# Nanobody edits at the surface of a DUF4286 protein

The surface covered by the nanobody lay across strands and loops of a DUF4286 domain-containing protein from Bacteroidota, with a small contribution from helices. It mixed acidic, polar and hydrophobic side chains. All structures and outcomes described here were computed, not measured experimentally.

Target sequence: MFIHNETINVDESINEKWLTWMHDVNIPAILETGKFISIKLCHVLVEEDMGGITYAVQYTAANKTDLQQFLAEESYKFKEAEMKLFSGKFGTFATQLKVISEISK

Starting nanobody: QVQLVETGGGLVQAGGSLRLSCATSGFIIDGYLVGWYRQAPGKERELVASIYLADRIKYADSVKGRFTISRDNAKNTISLEMNSLKPDDTAVYYCNIKGPGPDGLDNWGQGTQVTVSS

Computed backbone of the complex, before any changes:
């Protein structure tokens, strides 16, 4: 399994709108592409020098091909939608991860 | 690799002006907290000016009205215009870039010396 991890700092002025849009619109639409098996939206528990609120969004793909296809062919329209709504009010950083193991109780 | 290179430091008489520039490479600076810090001998490094997103600009009280921070996203540069310089502004000036979250970038340049003679 592969994870696209996106760290996002959201300005306080848009925080509630961004959370609602992420939950009700953006995440469901991304899942509809069929490229991810799950998406987690997490609050990052740190104080930021820049202010705002920091989140981590983890997009889990079953395989590398699905992740690569999403990034190449689909991700741009979701980025455009986010920019249309919230331009100038968020900063983002992304990392690609391969799951090496997962051990549960 | 992320690299930051400061230029524009030097020796100037009190009342003079300098323009510092920070060239960045390896990423686009839009969406990052960017700033200038300074450290005088025997003192702690202190924030001089910072800019985040569109319009979140901060200045140290000691430089308000004299210094102006700006960034040029097309050139990947951050600038500090320093006017009405005082001997107390003598320090090594550092460029800093910080990304969101604990795994975000936190990178410093090597610094450029600014010396203001009375």
């Amino acid at each position: 399994m592969f994870i696209h991890n996106e760290t996002i700092n959201v300005d306080e002025s848009i925080n509630e709108k961004w959370l609602t849009w992420m939950h009700d619109v953006n995440i469901p639409a991304i899942l509809e592409t069929g490229k991810f098996i799950s998406i987690k939206l997490c609050h990052v528990l740190v104080e930021e020098d820049m202010g705002g609120i920091t989140y981590a969004v983890q997009y889990t793909a079953a395989n590398k091909t699905d992740l690569q296809q999403f990034l190449a062919e689909e991700s741009y329209k979701f980025k455009e939608a986010e920019m249309k709504l919230f331009s100038g009010k968020f900063g983002t950083f992304a990392t690609q991860l391969k799951v090496i193991s997962e051990i549960s109780k | 690799q992320v690299q930051l290179v400061e230029t524009g430091g030097g020796l100037v008489q009190a009342g003079g002006s300098l323009r510092l520039s920070c060239a960045t490479s390896g990423f686009i600076i839009d969406g990052y907290l960017v700033g200038w810090y300074r450290q005088a001998p025997g003192k702690e490094r202190e924030l001089v000016a910072s800019i985040y997103l569109a319009d979140r600009i901060k200045y140290a009280d000691s430089v308000k009205g004299r210094f102006t921070i700006s960034r040029d996203n097309a050139k990947n540069t951050i600038s500090l215009e320093m006017n009405s310089l005082k001997p107390d502004d003598t320090a090594v000036y550092y460029c800093n870039i910080k990304g969101p979250g604990p795994d975000g970038l936190d990178n410093w340049g090597q610094g450029t010396q600014v010396t203001v003679s009375s």

Residues were numbered sequentially along each chain, not by an antibody scheme. Each trial was made on the baseline, the best design up to that point, and compared with it. The starting nanobody could not be placed reliably on the target.

## Trial 1: K98R/D103L

K98R/D103L left predicted affinity about the same and was not kept. The edits exchanged one basic CDR3 side chain for another and replaced an acid with leucine, but the binding mode remained uncertain.

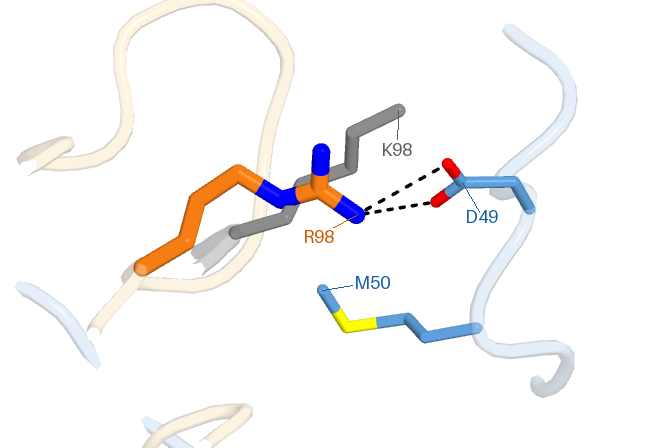
Binder edit K98R with target D49 and M50, showing the old side chain in gray, the new one in orange and target residues in blue. The close-ups each come from a single predicted structure, whose polar contacts are dashed; the text follows the consensus of the predictions, so the two can differ.

## Trial 2: L33R

L33R was neither favored nor disfavored by the calculation. Replacing this CDR1 leucine with a long, charged side chain still gave no dependable placement, and the starting design remained the baseline.

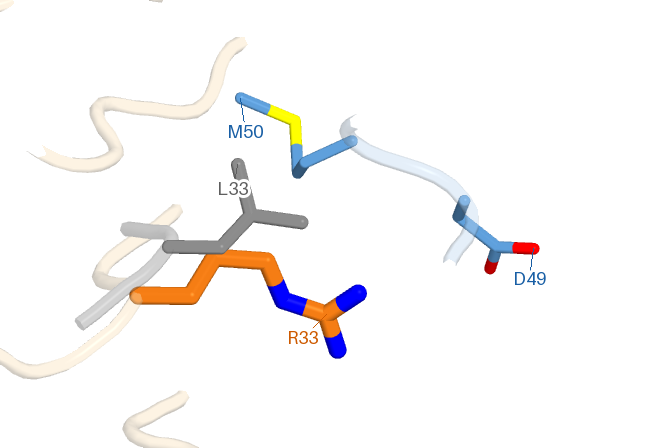
Binder edit L33R with target D49 and M50.

## Trial 3: L53I/K98W

The L53I/K98W design was predicted to bind worse and was dropped. It moved a side-chain branch in CDR2 and replaced a CDR3 charge with a bulky aromatic group. Neither structure was certain enough for contacts to explain the decline.

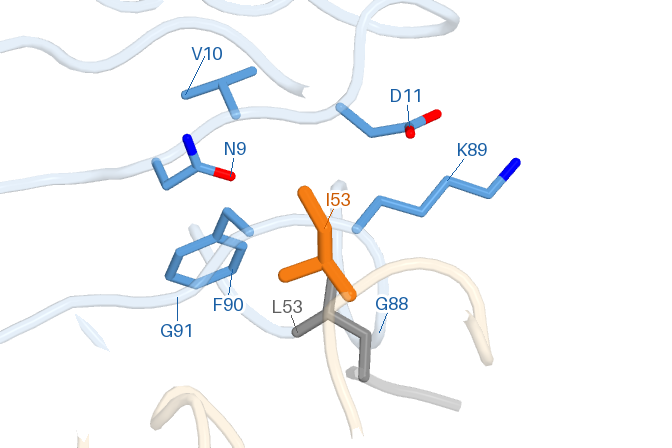
Binder edit L53I with target N9 to D11 and G88 to G91.

## Trial 4: L53H/K98R/D106N

L53H/K98R/D106N increased predicted affinity and became the baseline. The nanobody now adopted a defined position. In CDR2, H53 formed hydrogen bonds to the side chain of target N9 and the backbones of N9 and K89, while nestling among target N9, V10, D11, K89 and F90. In CDR3, R98 only grazed target D49, and N106 made no consistent contact.

Unlike leucine, histidine can combine packing with hydrogen bonding, which plausibly suited this partly polar site. Its contribution was not separated from those of the other edits.

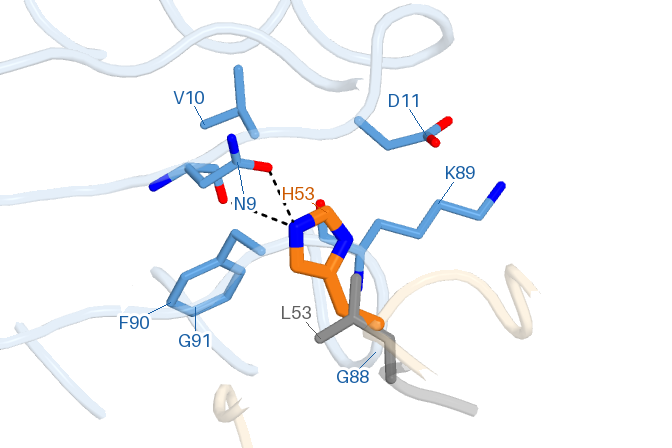
Binder edit L53H with target N9 to D11 and G88 to G91.

## Trial 5: Y32L/Y52S

Y32L/Y52S was disfavored by the calculation, so both tyrosines stayed. Binder Y52 in CDR2 had rested against target N9 and M50, while Y32 in CDR1 had brushed target T92 and F93. Without them, the placement became uncertain again. At least one ring probably helped seat the nanobody.

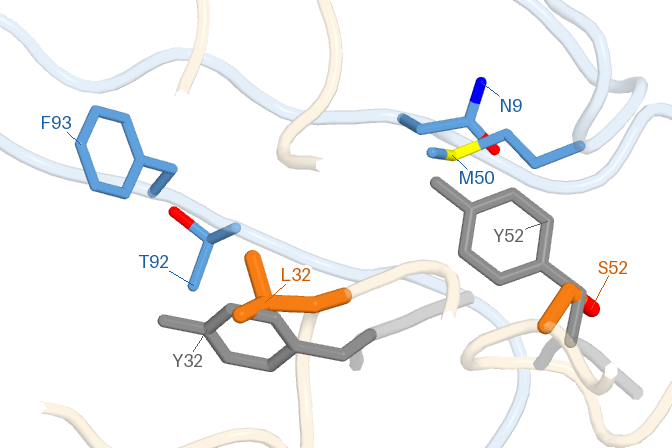
Binder edits Y52S and Y32L with target N9, M50, T92 and F93.

## Trial 6: D103L/L105P

The D103L/L105P design was expected to be a stronger binder, and both CDR3 edits were carried forward. P105 lay against target F93, which L105 had hardly reached, whereas binder position 103 only skimmed that ring before and after. Proline may have supplied a compact nonpolar surface and stiffened the loop, although removing the aspartate could also have contributed.

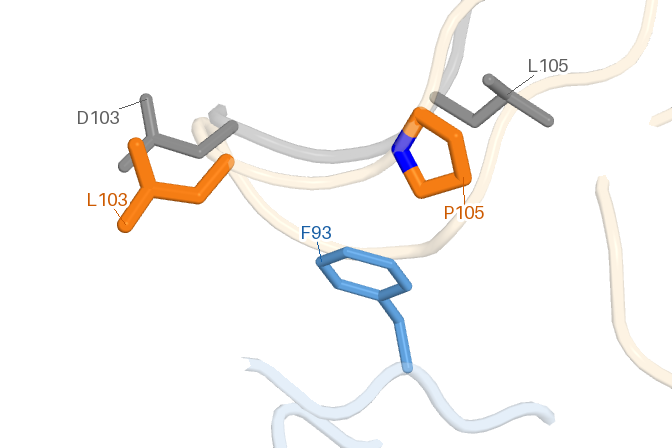
Binder edits L105P and D103L with target F93.

## Trial 7: I28T

I28T made no appreciable difference to predicted affinity and was not adopted. Neither isoleucine nor the smaller, polar threonine engaged the target consistently, suggesting that this CDR1 position lay outside the interface.

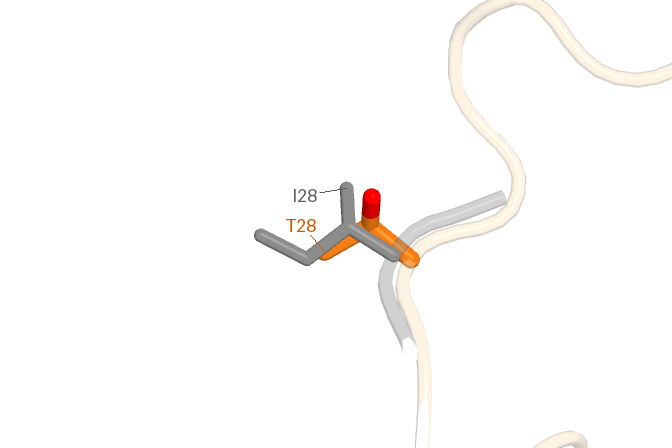
Binder edit I28T, with no target residue near enough to be drawn.

## Trial 8: G31L/S50D/P102R

G31L/S50D/P102R decreased predicted affinity, and the baseline stood. In CDR1, G31 had only skirted target F90 and G91, whereas L31 contacted target M83, F90 and T92 and shared a backbone hydrogen bond with T92. In CDR2, D50 pressed against target M50, which serine had touched lightly. In CDR3, R102 lost proline's faint contact with target V44.

A carboxylate beside nonpolar methionine, or the loss of proline's rigidity, may have outweighed the added packing at binder position 31.

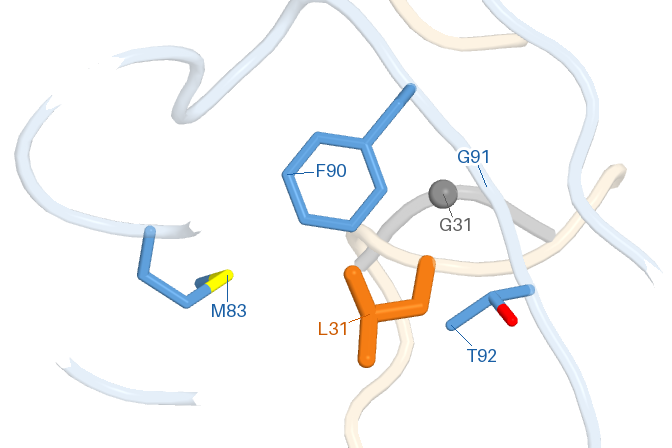
Binder edit G31L with target M83, F90, G91 and T92.

## Trial 9: L33V/R56K

L33V/R56K was favored by the calculation and entered the baseline. In CDR2, R56 had formed a salt bridge with target D11, and K56 paired with both D11 and E12. Both edited positions stayed against target M50. Elsewhere, binder S50 settled onto that methionine, and binder R98 gained a salt bridge with target D49.

Lysine may have fitted the acidic pair better, or the smaller valine in CDR1 may have allowed a closer approach. Neither edit was tested alone.

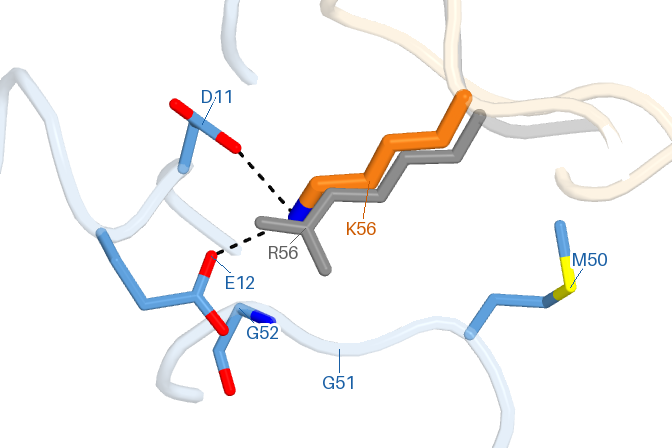
Binder edit R56K with target D11, E12, M50, G51 and G52.

## Trial 10: G31Q/S50A

The G31Q/S50A design was predicted to bind far worse and was discarded. Like glycine, Q31 made only glancing contacts, in its case with target G91 and T92. A50 lost serine's packing against target M50. Binder Y52 no longer rested on target N9, and binder H53 lost its hydrogen bond to the N9 side chain and its packing with target D11, though it gained packing with target N9 and G91.

This disturbance of CDR2 offered a possible explanation, but could not be assigned to either edit.

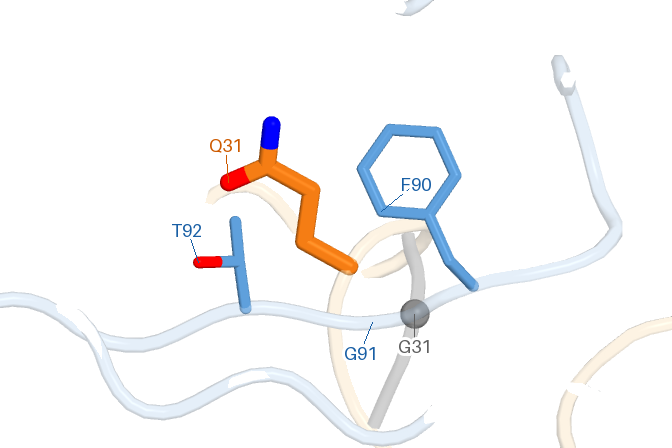
Binder edit G31Q with target F90, G91 and T92.

## Trial 11: L103T

With L103T, predicted affinity was essentially unchanged, and leucine was retained. Both side chains made only marginal contact with target F93, so a large hydrophobic group appeared unnecessary here.

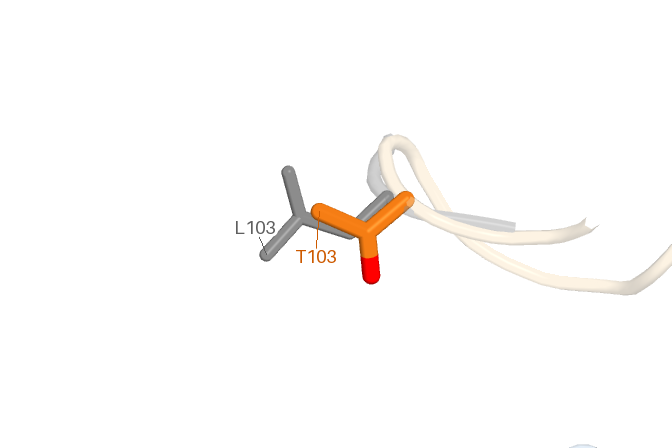
Binder edit L103T, with no target residue near enough to be drawn.

## Trial 12: Y52F/K58L/G101A

The Y52F/K58L/G101A design was expected to be a weaker binder and was set aside. The CDR2 edits preserved packing but removed the hydrogen bonds from binder Y52 to target N9 and from binder K58 to the backbone of target D49. In CDR3, the A101 backbone gained a hydrogen bond to target E48, which glycine had only brushed. Binder R98 switched its salt bridge from target D49 to E48, and binder P100 shifted from target T7 and T92 to N9.

The lost polar groups or the rearranged CDR3 contacts could each have accounted for the decline.

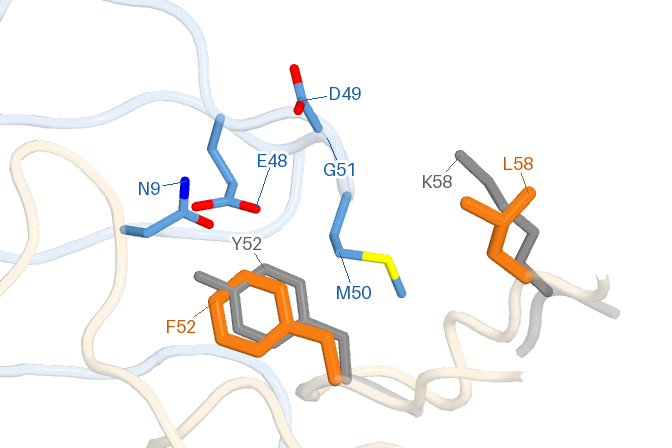
Binder edits Y52F and K58L with target N9, E48, D49, M50 and G51.

## Trial 13: P100I

P100I increased predicted affinity and was carried forward. Proline had lain against target T7, T92 and F93, whereas isoleucine met target T54. Binder Y32 gained packing with target F93, as did binder H53 with target N9 and V10, while binder P102 lost packing with target V46.

The contacts of position 100 itself did not explain the gain. Releasing proline's backbone constraint may have let the neighboring loops settle more favorably.

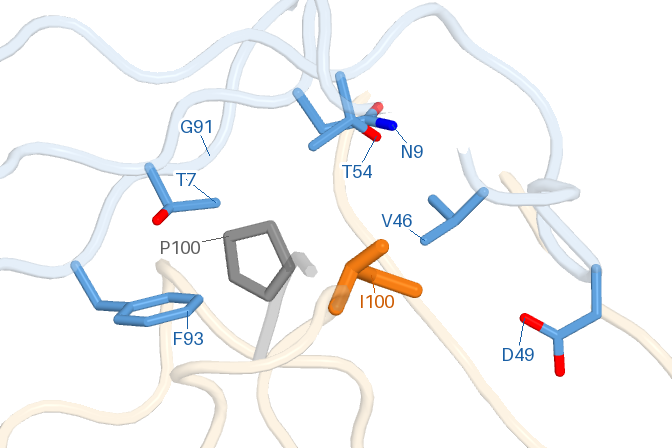
Binder edit P100I with target residues including T7, N9, V46, T54 and F93.

## Trial 14: G31Y

The G31Y design was predicted to bind better and became the baseline. Glycine had made only slight contact with target G91, T92 and F93, while tyrosine spread across target M83, F90, G91 and T92. Binder P102 also gained packing with target V44, although binder H53 and K56 lost some of theirs.

The aromatic ring probably covered a largely nonpolar patch that glycine left open. Leucine had reached the same patch in trial 8, suggesting that its companion edits caused that decline.

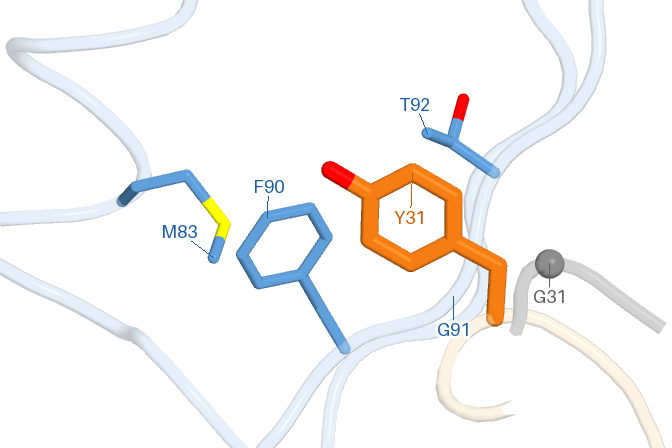
Binder edit G31Y with target M83, F90, G91 and T92.

## Trial 15: Y31A

Y31A decreased predicted affinity, so tyrosine was kept. Alanine no longer reached target M83 or F90 and merely grazed G91 and T92. This supported the inference that the benefit of tyrosine came from covering the patch rather than simply replacing a flexible glycine.

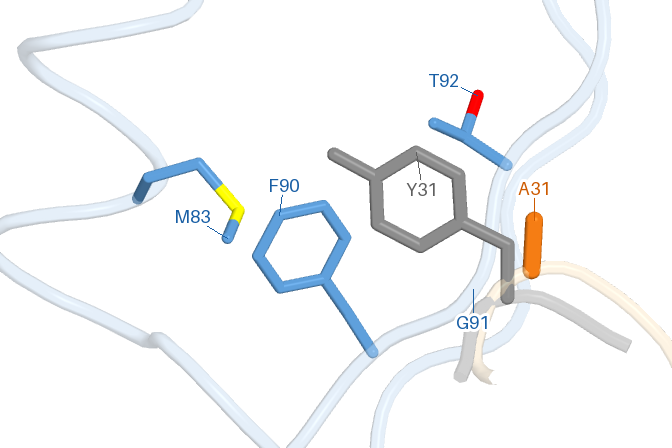
Binder edit Y31A with target M83, F90, G91 and T92.

## Trial 16: I51M/H53I/P102I

I51M/H53I/P102I was strongly disfavored by the calculation and was not kept. Binder I53 occupied histidine's site among target N9, V10, D11, K89 and F90, but lacked its hydrogen bonds to N9. Binder M51 lost a faint contact with target M50, and binder V33 and S50 also stopped packing there. Binder I102 traded proline's packing with target V44 for a light touch on F93.

New contacts from binder D30, Y31 and K56 evidently did not compensate. The missing hydrogen bonds and the looser hold on target M50 were plausible causes, though no edit was isolated.

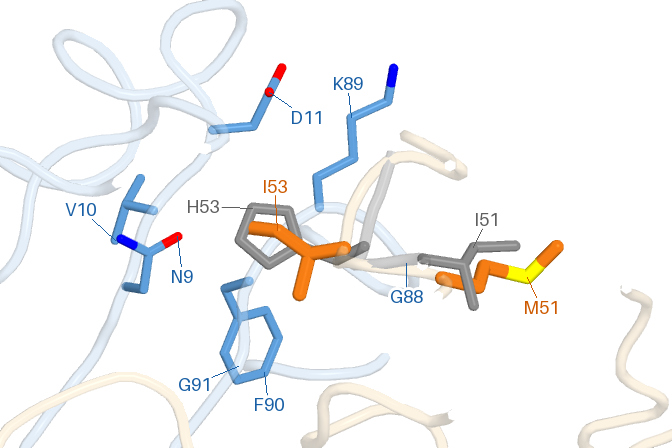
Binder edits H53I and I51M with target N9 to D11 and G88 to G91.

## Combined edits: G31Y/L33V/L53H/R56K/K98R/P100I/D103L/L105P/D106N

The design from trial 14 was the best overall. It was predicted to bind far better than the starting nanobody, and its interface was modelled with confidence.

Final nanobody: QVQLVETGGGLVQAGGSLRLSCATSGFIIDYYVVGWYRQAPGKERELVASIYHADKIKYADSVKGRFTISRDNAKNTISLEMNSLKPDDTAVYYCNIRGIGPLGPNNWGQGTQVTVSS

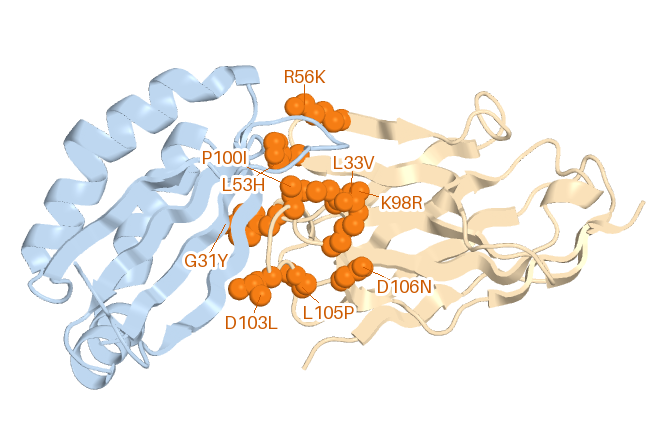
The whole final complex, with the target in pale blue, the binder in pale orange and side chains that differ from the start as orange spheres.

## What the predictions favored

The predictions favored a large side chain at binder position 31, with tyrosine covering target M83 and F90, and isoleucine over proline at position 100. These preferences rested on single edits, while most others were inferred from combinations.

The polar part of the preferred interface used binder H53 to pack and hydrogen-bond at target N9, backed by a backbone hydrogen bond between binder A54 and target G88. Basic side chains met the target's acids, with binder K56 at D11 and E12 and binder R98 at D49. In the nonpolar part, binder V33, S50, Y52, K56 and K58 surrounded target M50, the rings of binder Y32 and P105 met target F93, and binder P102 lay on target V44. Binder positions 28 and 103 tolerated threonine.

On these predictions, the changes to avoid were a very small side chain at binder position 31 and combinations that removed the aromatic rings at 32 and 52, stripped hydrogen-bonding groups from 52, 53 and 58, or replaced the serine at 50 or the proline at 102.